Student: The target is a DUF1905 domain-containing protein, with this sequence: MQLTFSGPLIEWRGPAPYYFVAVPPEQAAQVREVARLLSYGWGVVPVRVQLGASVWTTSLFPRQGGYLVPVRAAIRRAEALHEGAEVTLSLGLGEAEPSQGT

The starting minibinder is: GDDNEEEYSPEMRAVNAAIEDLRDDFFEAYLRMLRSMGGKSSEAAIRAARREMRRLHEETLRVIEAFRGRAPRVVRRMKRRARAMYRDLMAQ

The two are predicted to dock like this:
């Protein structure tokens, strides 16, 4: 399953800053259905993400009935992103996680 | 966001930049730990994720420490924040 949506890059503070894009409510409902059908525990859903020219793997972080897409610093640097930047993401759900080069 | 003025000092920004990739790797290991626990993966997979979180935490502290000569107050603050994050996420 593939989902595409746009949203702002948001900084979330705790003891240290992390950066996410929220999955919009309609797409979050589709993610929940996939997570249920594939029996992902705790709702932590592995995804392949495309943002601009960058493609990487991560997991959706479940939060307050929705999902957050982590956007790591290496991607933010490669795509010249700042907090608040509007980005378009494509998510591949239900895909096997490929081995990363060691 | 938080508008703590110390958060935006040149020294704080330099330390944050130096540890950004480690912090992201730490969070990814945390997500792998959660997925392994909830998905009834092997105990070995859970232990491996916890070991990687510890390794990344220890490396993060070492990178922060390298700034002590230039910014001792920033180093103390950033180590405190890193330890708080580690404690919170490892307590799961």
């Amino acid at each position: 399953m593939q989902l595409t949506f746009s949203g702002p890059l948001i900084e979330w503070r705790g003891p240290a800053p992390y950066y996410f894009v929220a999955v919009p409510p309609e797409q979050a409902a589709q993610v929940r259905e996939v997570a249920r059908l594939l029996s992902y525990g705790w709702g932590v859903v592995p995804v392949r993400v495309q943002l601009g020219a960058s493609v990487w793997t991560t997991s959706l972080f479940p939060r307050q009935g929705g999902y957050l897409v982590p956007v790591r610093a290496a991607i933010r640097r490669a795509e010249a992103l700042h907090e608040g930047a509007e980005v378009t993401l494509s998510l591949g759900l239900g895909e096997a996680e490929p081995s990363q080069g060691t | 966001g938080d508008d703590n003025e110390e958060e935006y000092s040149p020294e704080m920004r330099a330390v944050n930049a130096a540890i950004e990739d480690l912090r992201d790797d730490f969070f990814e290991a945390y997500l792998r730990m959660l997925r392994s626990m909830g998905g009834k993966s092997s105990e070995a997979a859970i232990r491996a994720a916890r070991r990687e979180m510890r390794r990344l935490h220890e490396e993060t502290l070492r990178v922060i420490e390298a700034f002590r000569g230039r910014a001792p107050r920033v180093v103390r603050r950033m180590k405190r924040r890193a330890r708080a994050m580690y404690r919170d996420l490892m307590a799961q």

Tutor: All the structures and binding outcomes we discuss are computed predictions, not measurements.

Student: The first mutant is Asp2→Glu + Glu28→Phe. Binder Asp2 lies in a loop with no lasting target contact, while Glu28, in helix 2, rests against target Thr58 and hydrogen-bonds to it. Would I regret ordering this, binding-wise?

Tutor: Probably; predicted binding gets far worse. Phe28 leans on target Arg72 instead, and binder Arg23 loses its hold on target Pro17 and Tyr18, despite some new contacts elsewhere. A phenyl ring cannot replace the hydrogen bond, which may contribute, though the two changes aren't separated.

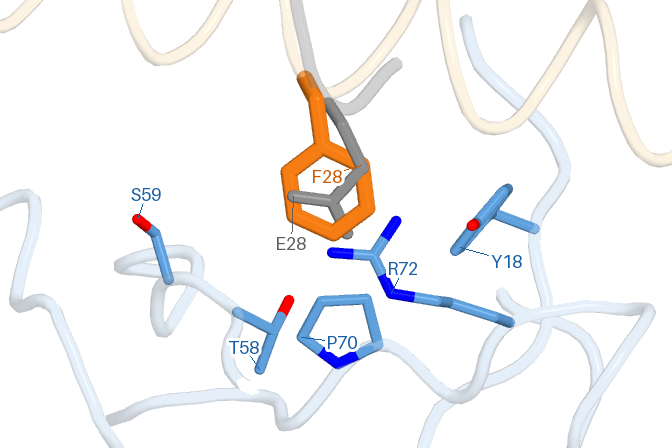
Glu28→Phe near target Thr58 and Arg72, with the old side chain gray, the new one orange and target residues blue. Here and below, any dashes link polar atoms that lie close in one sampled model; some don't hold up in repeat predictions, and the text doesn't count them.

Student: Next is Glu20→Gln + Leu34→Phe, both in helix 2. Glu20 touches target Ala73 and forms salt bridges with Arg76 and Arg77; Leu34 meets target Trp42 and Val44. True or false: relative to the parent sequence, our best so far, this favors binding.

Tutor: False; it is predicted to disfavor binding strongly. No reliable bound arrangement emerges, so I can't describe new contacts. Removing a negative charge beside two arginines could be costly, as could the larger ring at 34.

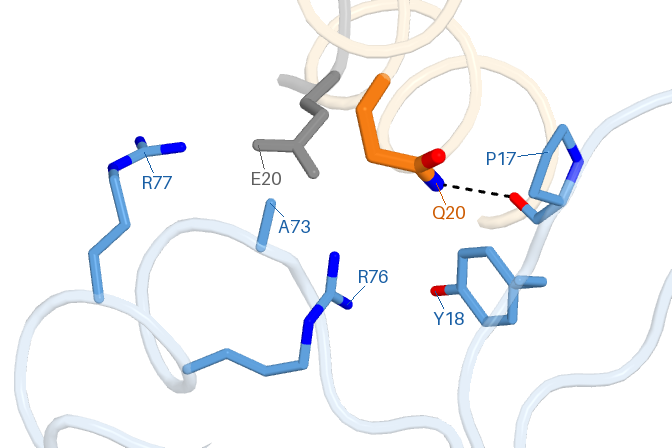
Glu20→Gln, with target Ala73, Arg76 and Arg77.

Student: Asp2→Gln + Glu20→Trp changes the loop residue and that same salt-bridging glutamate. Would this mutant outcompete the parent sequence for the target?

Tutor: No, it is expected to lose badly, and again its placement is uncertain. Tryptophan is bulky and uncharged, so lost pairing with the target's arginines is a reasonable suspect.

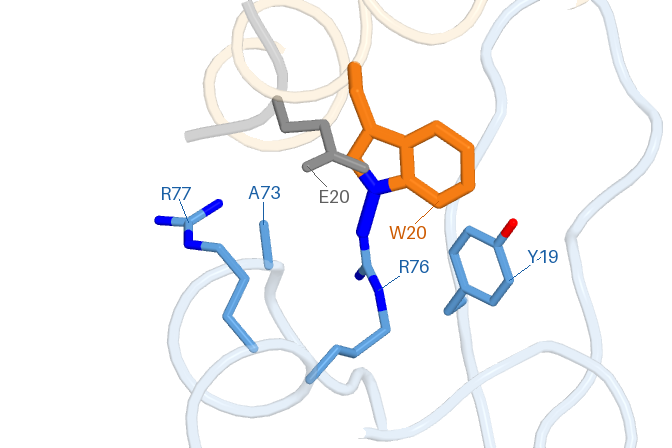
Glu20→Trp, with target Tyr19, Ala73, Arg76 and Arg77.

Student: In binder helix 4, Arg81 grazes target Pro15 and Ala84 sits against it. Does Arg81→Met + Ala84→Leu weaken or strengthen the association?

Tutor: It weakens it greatly in the prediction. Met81 settles against Pro15, but Leu84 has no consistent target contact. Leucine may fit poorly where alanine sat, or the arginine's charge may matter; the pair doesn't tell us which.

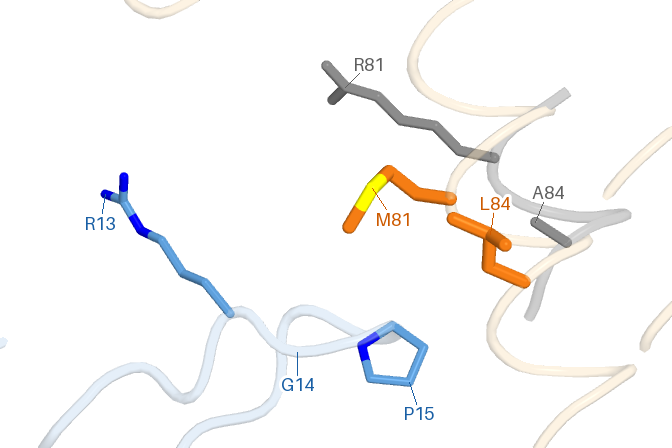
Arg81→Met + Ala84→Leu beside target Arg13, Gly14 and Pro15.

Student: Glu20→Arg + Phe27→Leu reverses the charge facing target Arg76 and Arg77, and replaces a helix 2 ring nestled against target Tyr18, Phe20 and Phe61. Does it favor binding or disfavor it?

Tutor: It heavily disfavors predicted binding, and there is no trustworthy complex to inspect. Repulsion between arginines and the loss of aromatic packing are both plausible causes.

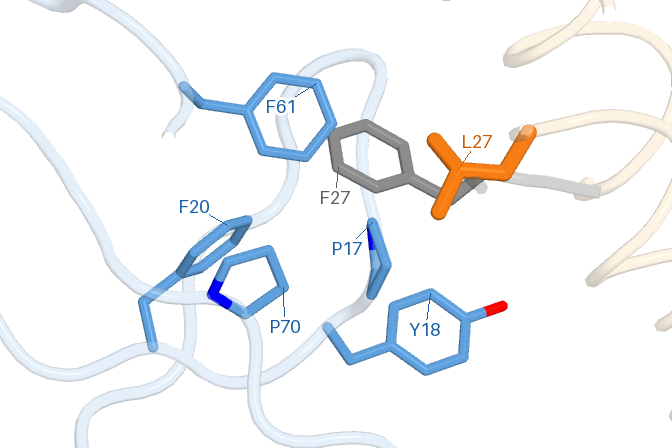
Phe27→Leu, with target Tyr18, Phe20 and Phe61.

Student: In helix 2, Arg23 lies along target Ala16, Pro17 and Tyr18, with a backbone hydrogen bond to Tyr18. Ser36 has no regular target partner. Hypothetically, would Arg23→Thr + Ser36→Ala make binding worse or better?

Tutor: Better, as modelled, so this becomes the parent sequence. Thr23 fits against target Pro15, Ala16 and Tyr18, and binder Asn16 and Ile19 now reach that loop too, although Glu28 and Arg35 each give up a contact. The shorter threonine may let the helix sit closer to the loop, but I can't exclude a contribution from helix-friendly Ala36.

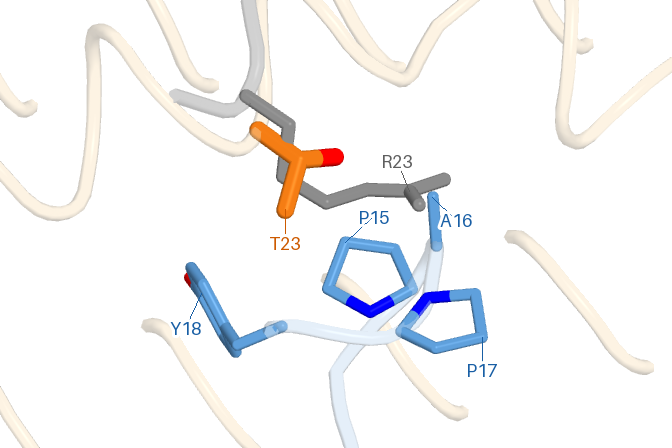
Arg23→Thr beside target Pro15, Ala16, Pro17 and Tyr18.

Student: Met78, in binder helix 4, rests on target Pro15. Is Met78→Arg something I'd regret ordering?

Tutor: Probably; computed binding gets worse. Arg78 hydrogen-bonds to the backbone of Pro15 but doesn't reproduce methionine's packing. In this sequence, the polar bond may not repay the lost nonpolar contact.

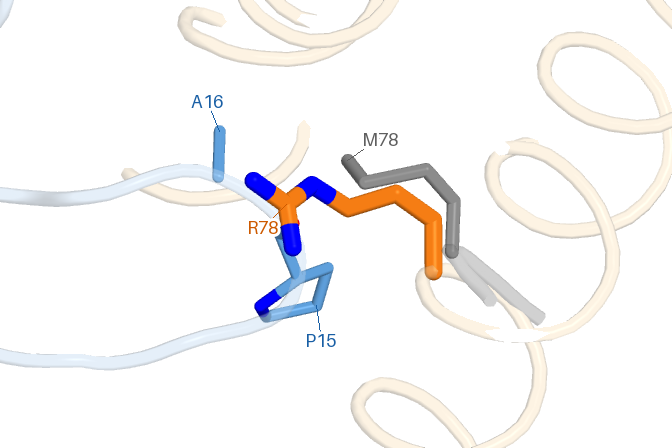
Met78→Arg near target Pro15 and Ala16.

Student: Now Glu20→Gln + Asp24→Glu. Binder Glu20 pairs with target Arg76 and Arg77, while Asp24, a helical turn along, touches target Arg72 and hydrogen-bonds to the backbone of Ala73. True or false: this favors binding over the parent sequence.

Tutor: False; predicted binding is far poorer. Glu24 keeps the backbone bond and picks up a salt bridge to target Arg76. Gln20 hydrogen-bonds to the backbone of target Pro17 but forms no salt bridges, and binder Asp21 loses its link to target Arg77. I infer that a nearby acid doesn't readily substitute for one at 20.

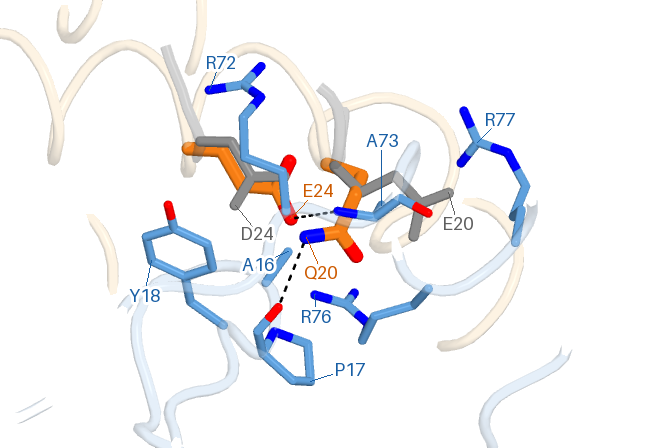
Glu20→Gln + Asp24→Glu, with target Pro17, Arg72, Ala73, Arg76 and Arg77.

Student: Met85, in helix 4, contacts target Pro15 and Tyr18. Would the Met85→Val mutant outcompete the parent sequence?

Tutor: Yes, the prediction suggests it would, and we carry it forward. Val85 lies against target Gly14 and Pro15, while binder Met78 slips off Pro15. Nonpolar contact around the glycine, which has no side chain to cover its backbone, may suit this loop.

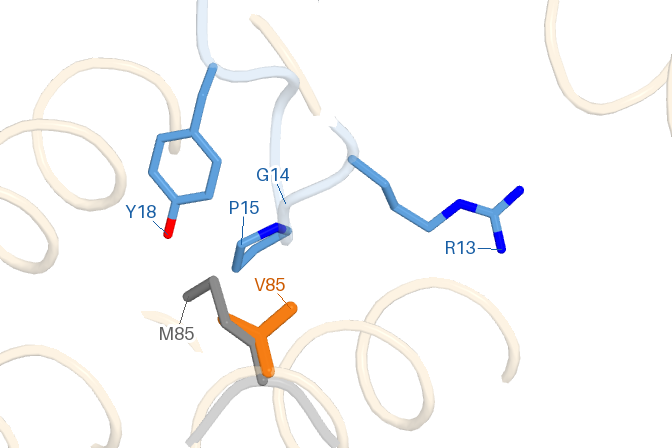
Met85→Val near target Gly14, Pro15 and Tyr18.

Student: Gly1, in the binder's opening loop, makes no persistent target contact. Does Gly1→Asp weaken or strengthen the association?

Tutor: Neither, by the prediction, so the parent sequence stays. Asp1 also finds no partner. Binder Glu28 regains its packing against target Thr58, apparently to little effect.

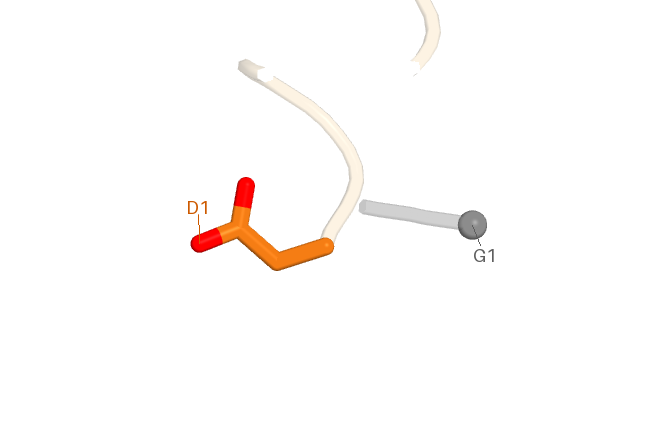
Gly1→Asp, with the old binder overlaid on the new pose and no target residue near enough to draw.

Student: In the current parent sequence, Glu20 touches target Ala73 and pairs with Arg77. Does Glu20→Asp favor binding or disfavor it?

Tutor: It sharply disfavors modelled binding. Asp20 still touches Ala73 but pairs with target Arg76 instead. Binder Thr23 loses a hydrogen bond to the backbone of target Ala16, and binder Arg35 leaves target Pro46, though Glu28 gains a salt bridge to target Arg72. The charge is the same and the side chain one carbon shorter, so reach seems to matter.

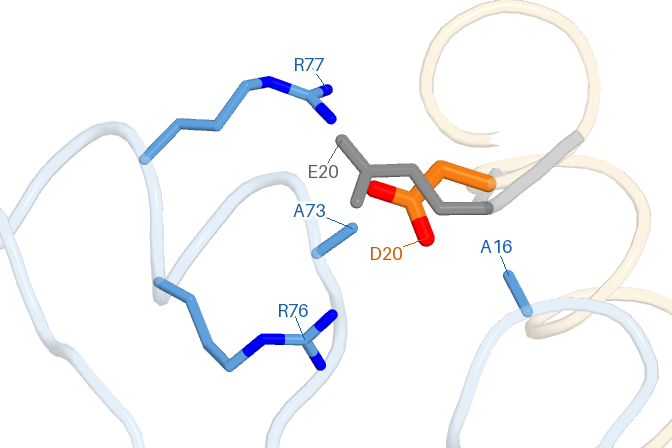
Glu20→Asp, with target Ala16, Ala73, Arg76 and Arg77.

Student: In helix 2, Glu28 hydrogen-bonds to target Thr58, and Arg35 lies across target Val44 and Pro46. Hypothetically, would Glu28→Tyr + Arg35→Lys make binding worse or better?

Tutor: Much worse, computationally, with no dependable binding geometry. Both mutants with an aromatic ring at 28 fare badly, hinting that glutamate suits this polar spot, but each carries another change.

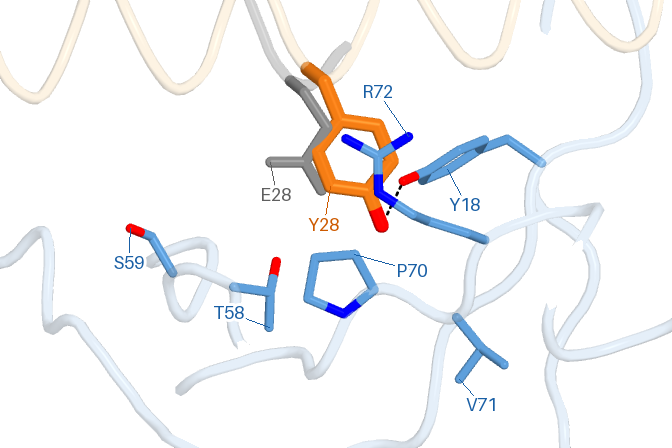
Glu28→Tyr, with target Thr58, Ser59 and Arg72.

Student: Binder Met78 now only brushes target Pro15 and Ala16, and Val85 sits on target Gly14 and Pro15. Would I regret ordering Met78→Arg + Val85→Trp?

Tutor: No, it improves predicted binding and becomes the parent sequence. Trp85 keeps the Gly14 and Pro15 contacts and adds packing and a hydrogen bond with target Tyr18. Arg78 both rests on Pro15 and bonds to its backbone, while binder Arg81 bonds to the backbone of Gly14. Tryptophan's broad ring and NH group seem well matched to this surface. Met78→Arg was unfavorable alone, so either its surroundings now suit it or Trp85 outweighs its cost.

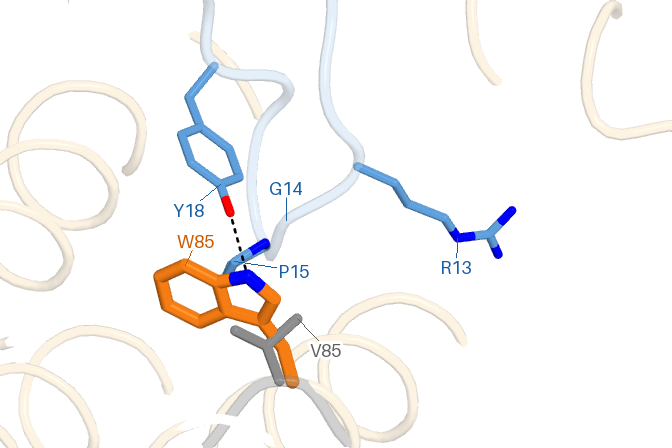
Val85→Trp beside target Gly14, Pro15 and Tyr18.

Student: Ala82, also in helix 4, touches target Pro15. True or false: Ala82→Phe favors binding relative to the new parent sequence.

Tutor: False; expected binding falls steeply. Phe82 contacts target Pro15 and Ala16, but binder Ile19 shifts from those residues to Pro17, and binder Thr23 trades its hydrogen bond with Ala16 for one with Tyr18. The ring probably crowds a loop that was already well seated.

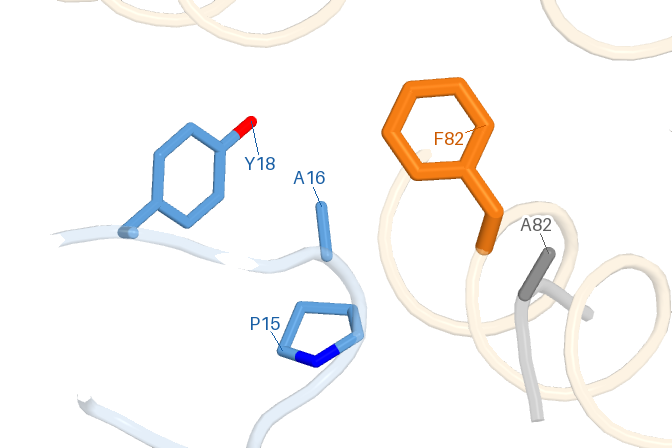
Ala82→Phe near target Pro15, Ala16 and Tyr18.

Student: Binder Arg35 contacts target Val44 and Pro46, and Arg78 holds target Pro15 through packing and a hydrogen bond. Does Arg35→Phe + Arg78→Leu weaken or strengthen the association?

Tutor: It does neither in the models, so we keep the parent sequence. Phe35 retains both neighbors and adds target Tyr40. Leu78 hardly reaches Pro15, and binder Arg81 loses its bond to target Gly14. A gain may cancel a loss, or both changes may matter little.

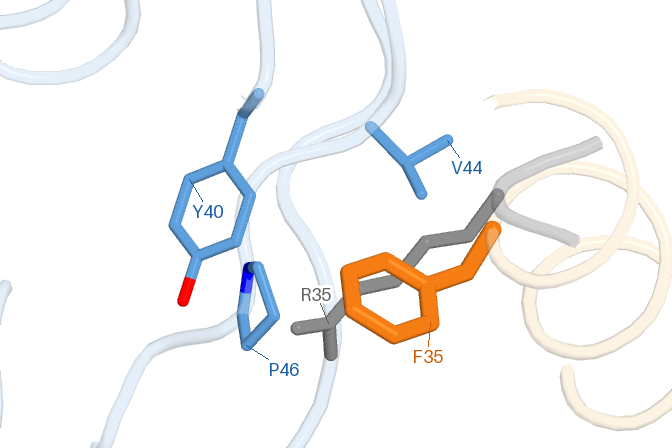
Arg35→Phe beside target Tyr40, Val44 and Pro46.

Student: Next is Glu20→Asp + Tyr30→His. Here Glu20 touches target Ala73 and bridges to both Arg76 and Arg77; Tyr30, on the same binder helix, just skims target Phe61. Does this favor binding or disfavor it?

Tutor: It disfavors it, according to the prediction. Asp20 keeps Ala73 but pairs only with Arg77, and His30 has no stable target contact. That fits the idea that aspartate is too short, although His30 may share responsibility.

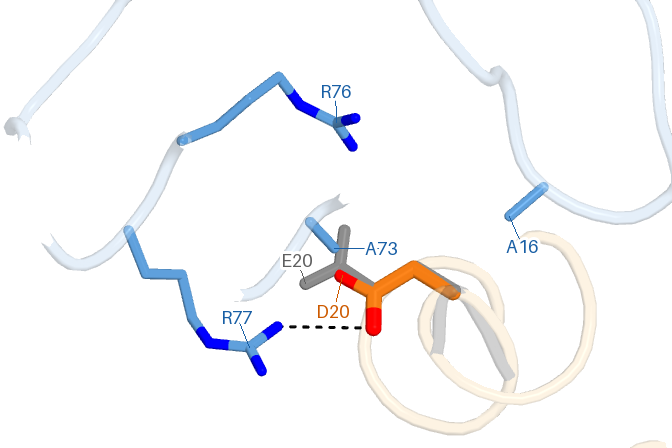
Glu20→Asp near target Ala73, Arg76 and Arg77.

Student: Gly38, in helix 2, makes only glancing contact with target Gly41. Would Gly38→Thr outcompete the parent sequence?

Tutor: Plausibly not; their predicted binding is evenly matched, and Gly38 stays. Thr38 doesn't steadily engage the target, so this position seems peripheral.

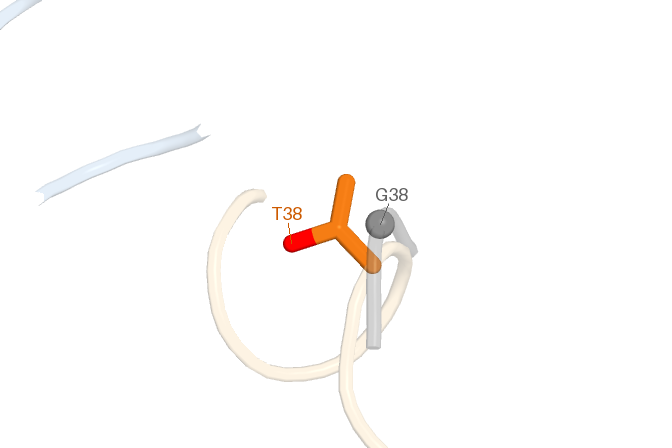
Gly38→Thr, with no target residue close enough to show.

Student: Binder Phe27 still sits among target Tyr18, Phe20 and Phe61. Hypothetically, would Phe27→Leu alone make binding worse or better?

Tutor: Worse, as computed. Leu27 touches the same residues and also target Pro70, so the contacts alone don't explain it. Perhaps a flat ring fits those aromatic neighbors better than a branched side chain.

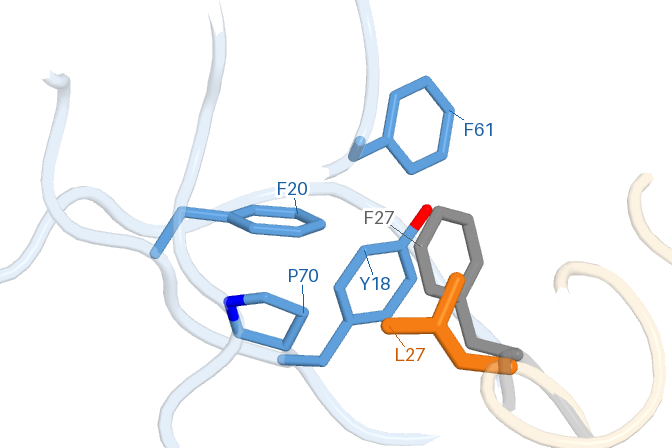
Phe27→Leu among target Tyr18, Phe20, Phe61 and Pro70.

Student: Which design is best overall?

Tutor: The one carrying Arg23→Thr + Ser36→Ala + Met78→Arg + Met85→Trp. It is predicted to bind far better than the start, with a confidently modelled interface.

Its sequence is: GDDNEEEYSPEMRAVNAAIEDLTDDFFEAYLRMLRAMGGKSSEAAIRAARREMRRLHEETLRVIEAFRGRAPRVVRRRKRRARAWYRDLMAQ

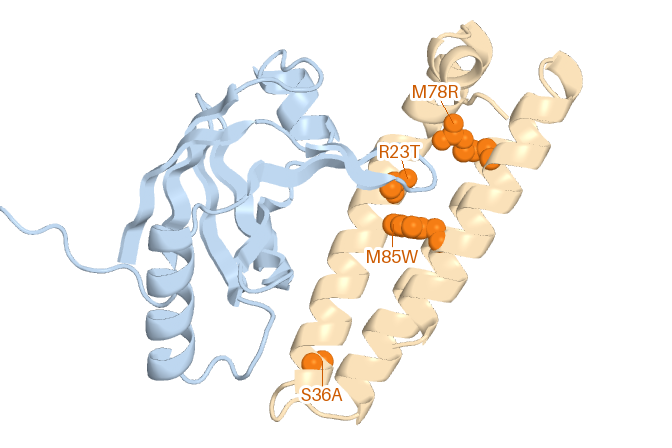
The whole final complex, with the target pale blue, the binder pale orange and side chains that differ from the start as orange spheres.

Student: So what does this target want from a binder?

Tutor: The predictions favor an acidic patch on helix 2, where Glu20, Asp21, Asp24 and Asp25 face target Arg72, Ala73, Arg76 and Arg77. The evidence is strongest for Glu20: every mutant replacing it fares worse, even with aspartate alone. Further along, they favor aromatic Phe27 against target Tyr18, Phe20 and Phe61 and, less certainly, Glu28 bonding to target Thr58. Binder Leu31, Leu34 and Arg35 supply packing around target Val44.

At the target's Gly14 to Ala16 loop, the favored binder combines Ile19, compact Thr23, small Ala82 and broad Trp85, with Arg78 and Arg81 bonding to the loop's backbone. Thr23, Arg78 and Trp85 entered through paired changes, so their individual worth is uncertain. The predictions argue against shortening or neutralizing Glu20, swapping the ring at 27 for leucine, or adding bulk at 82, even when such changes bring new contacts.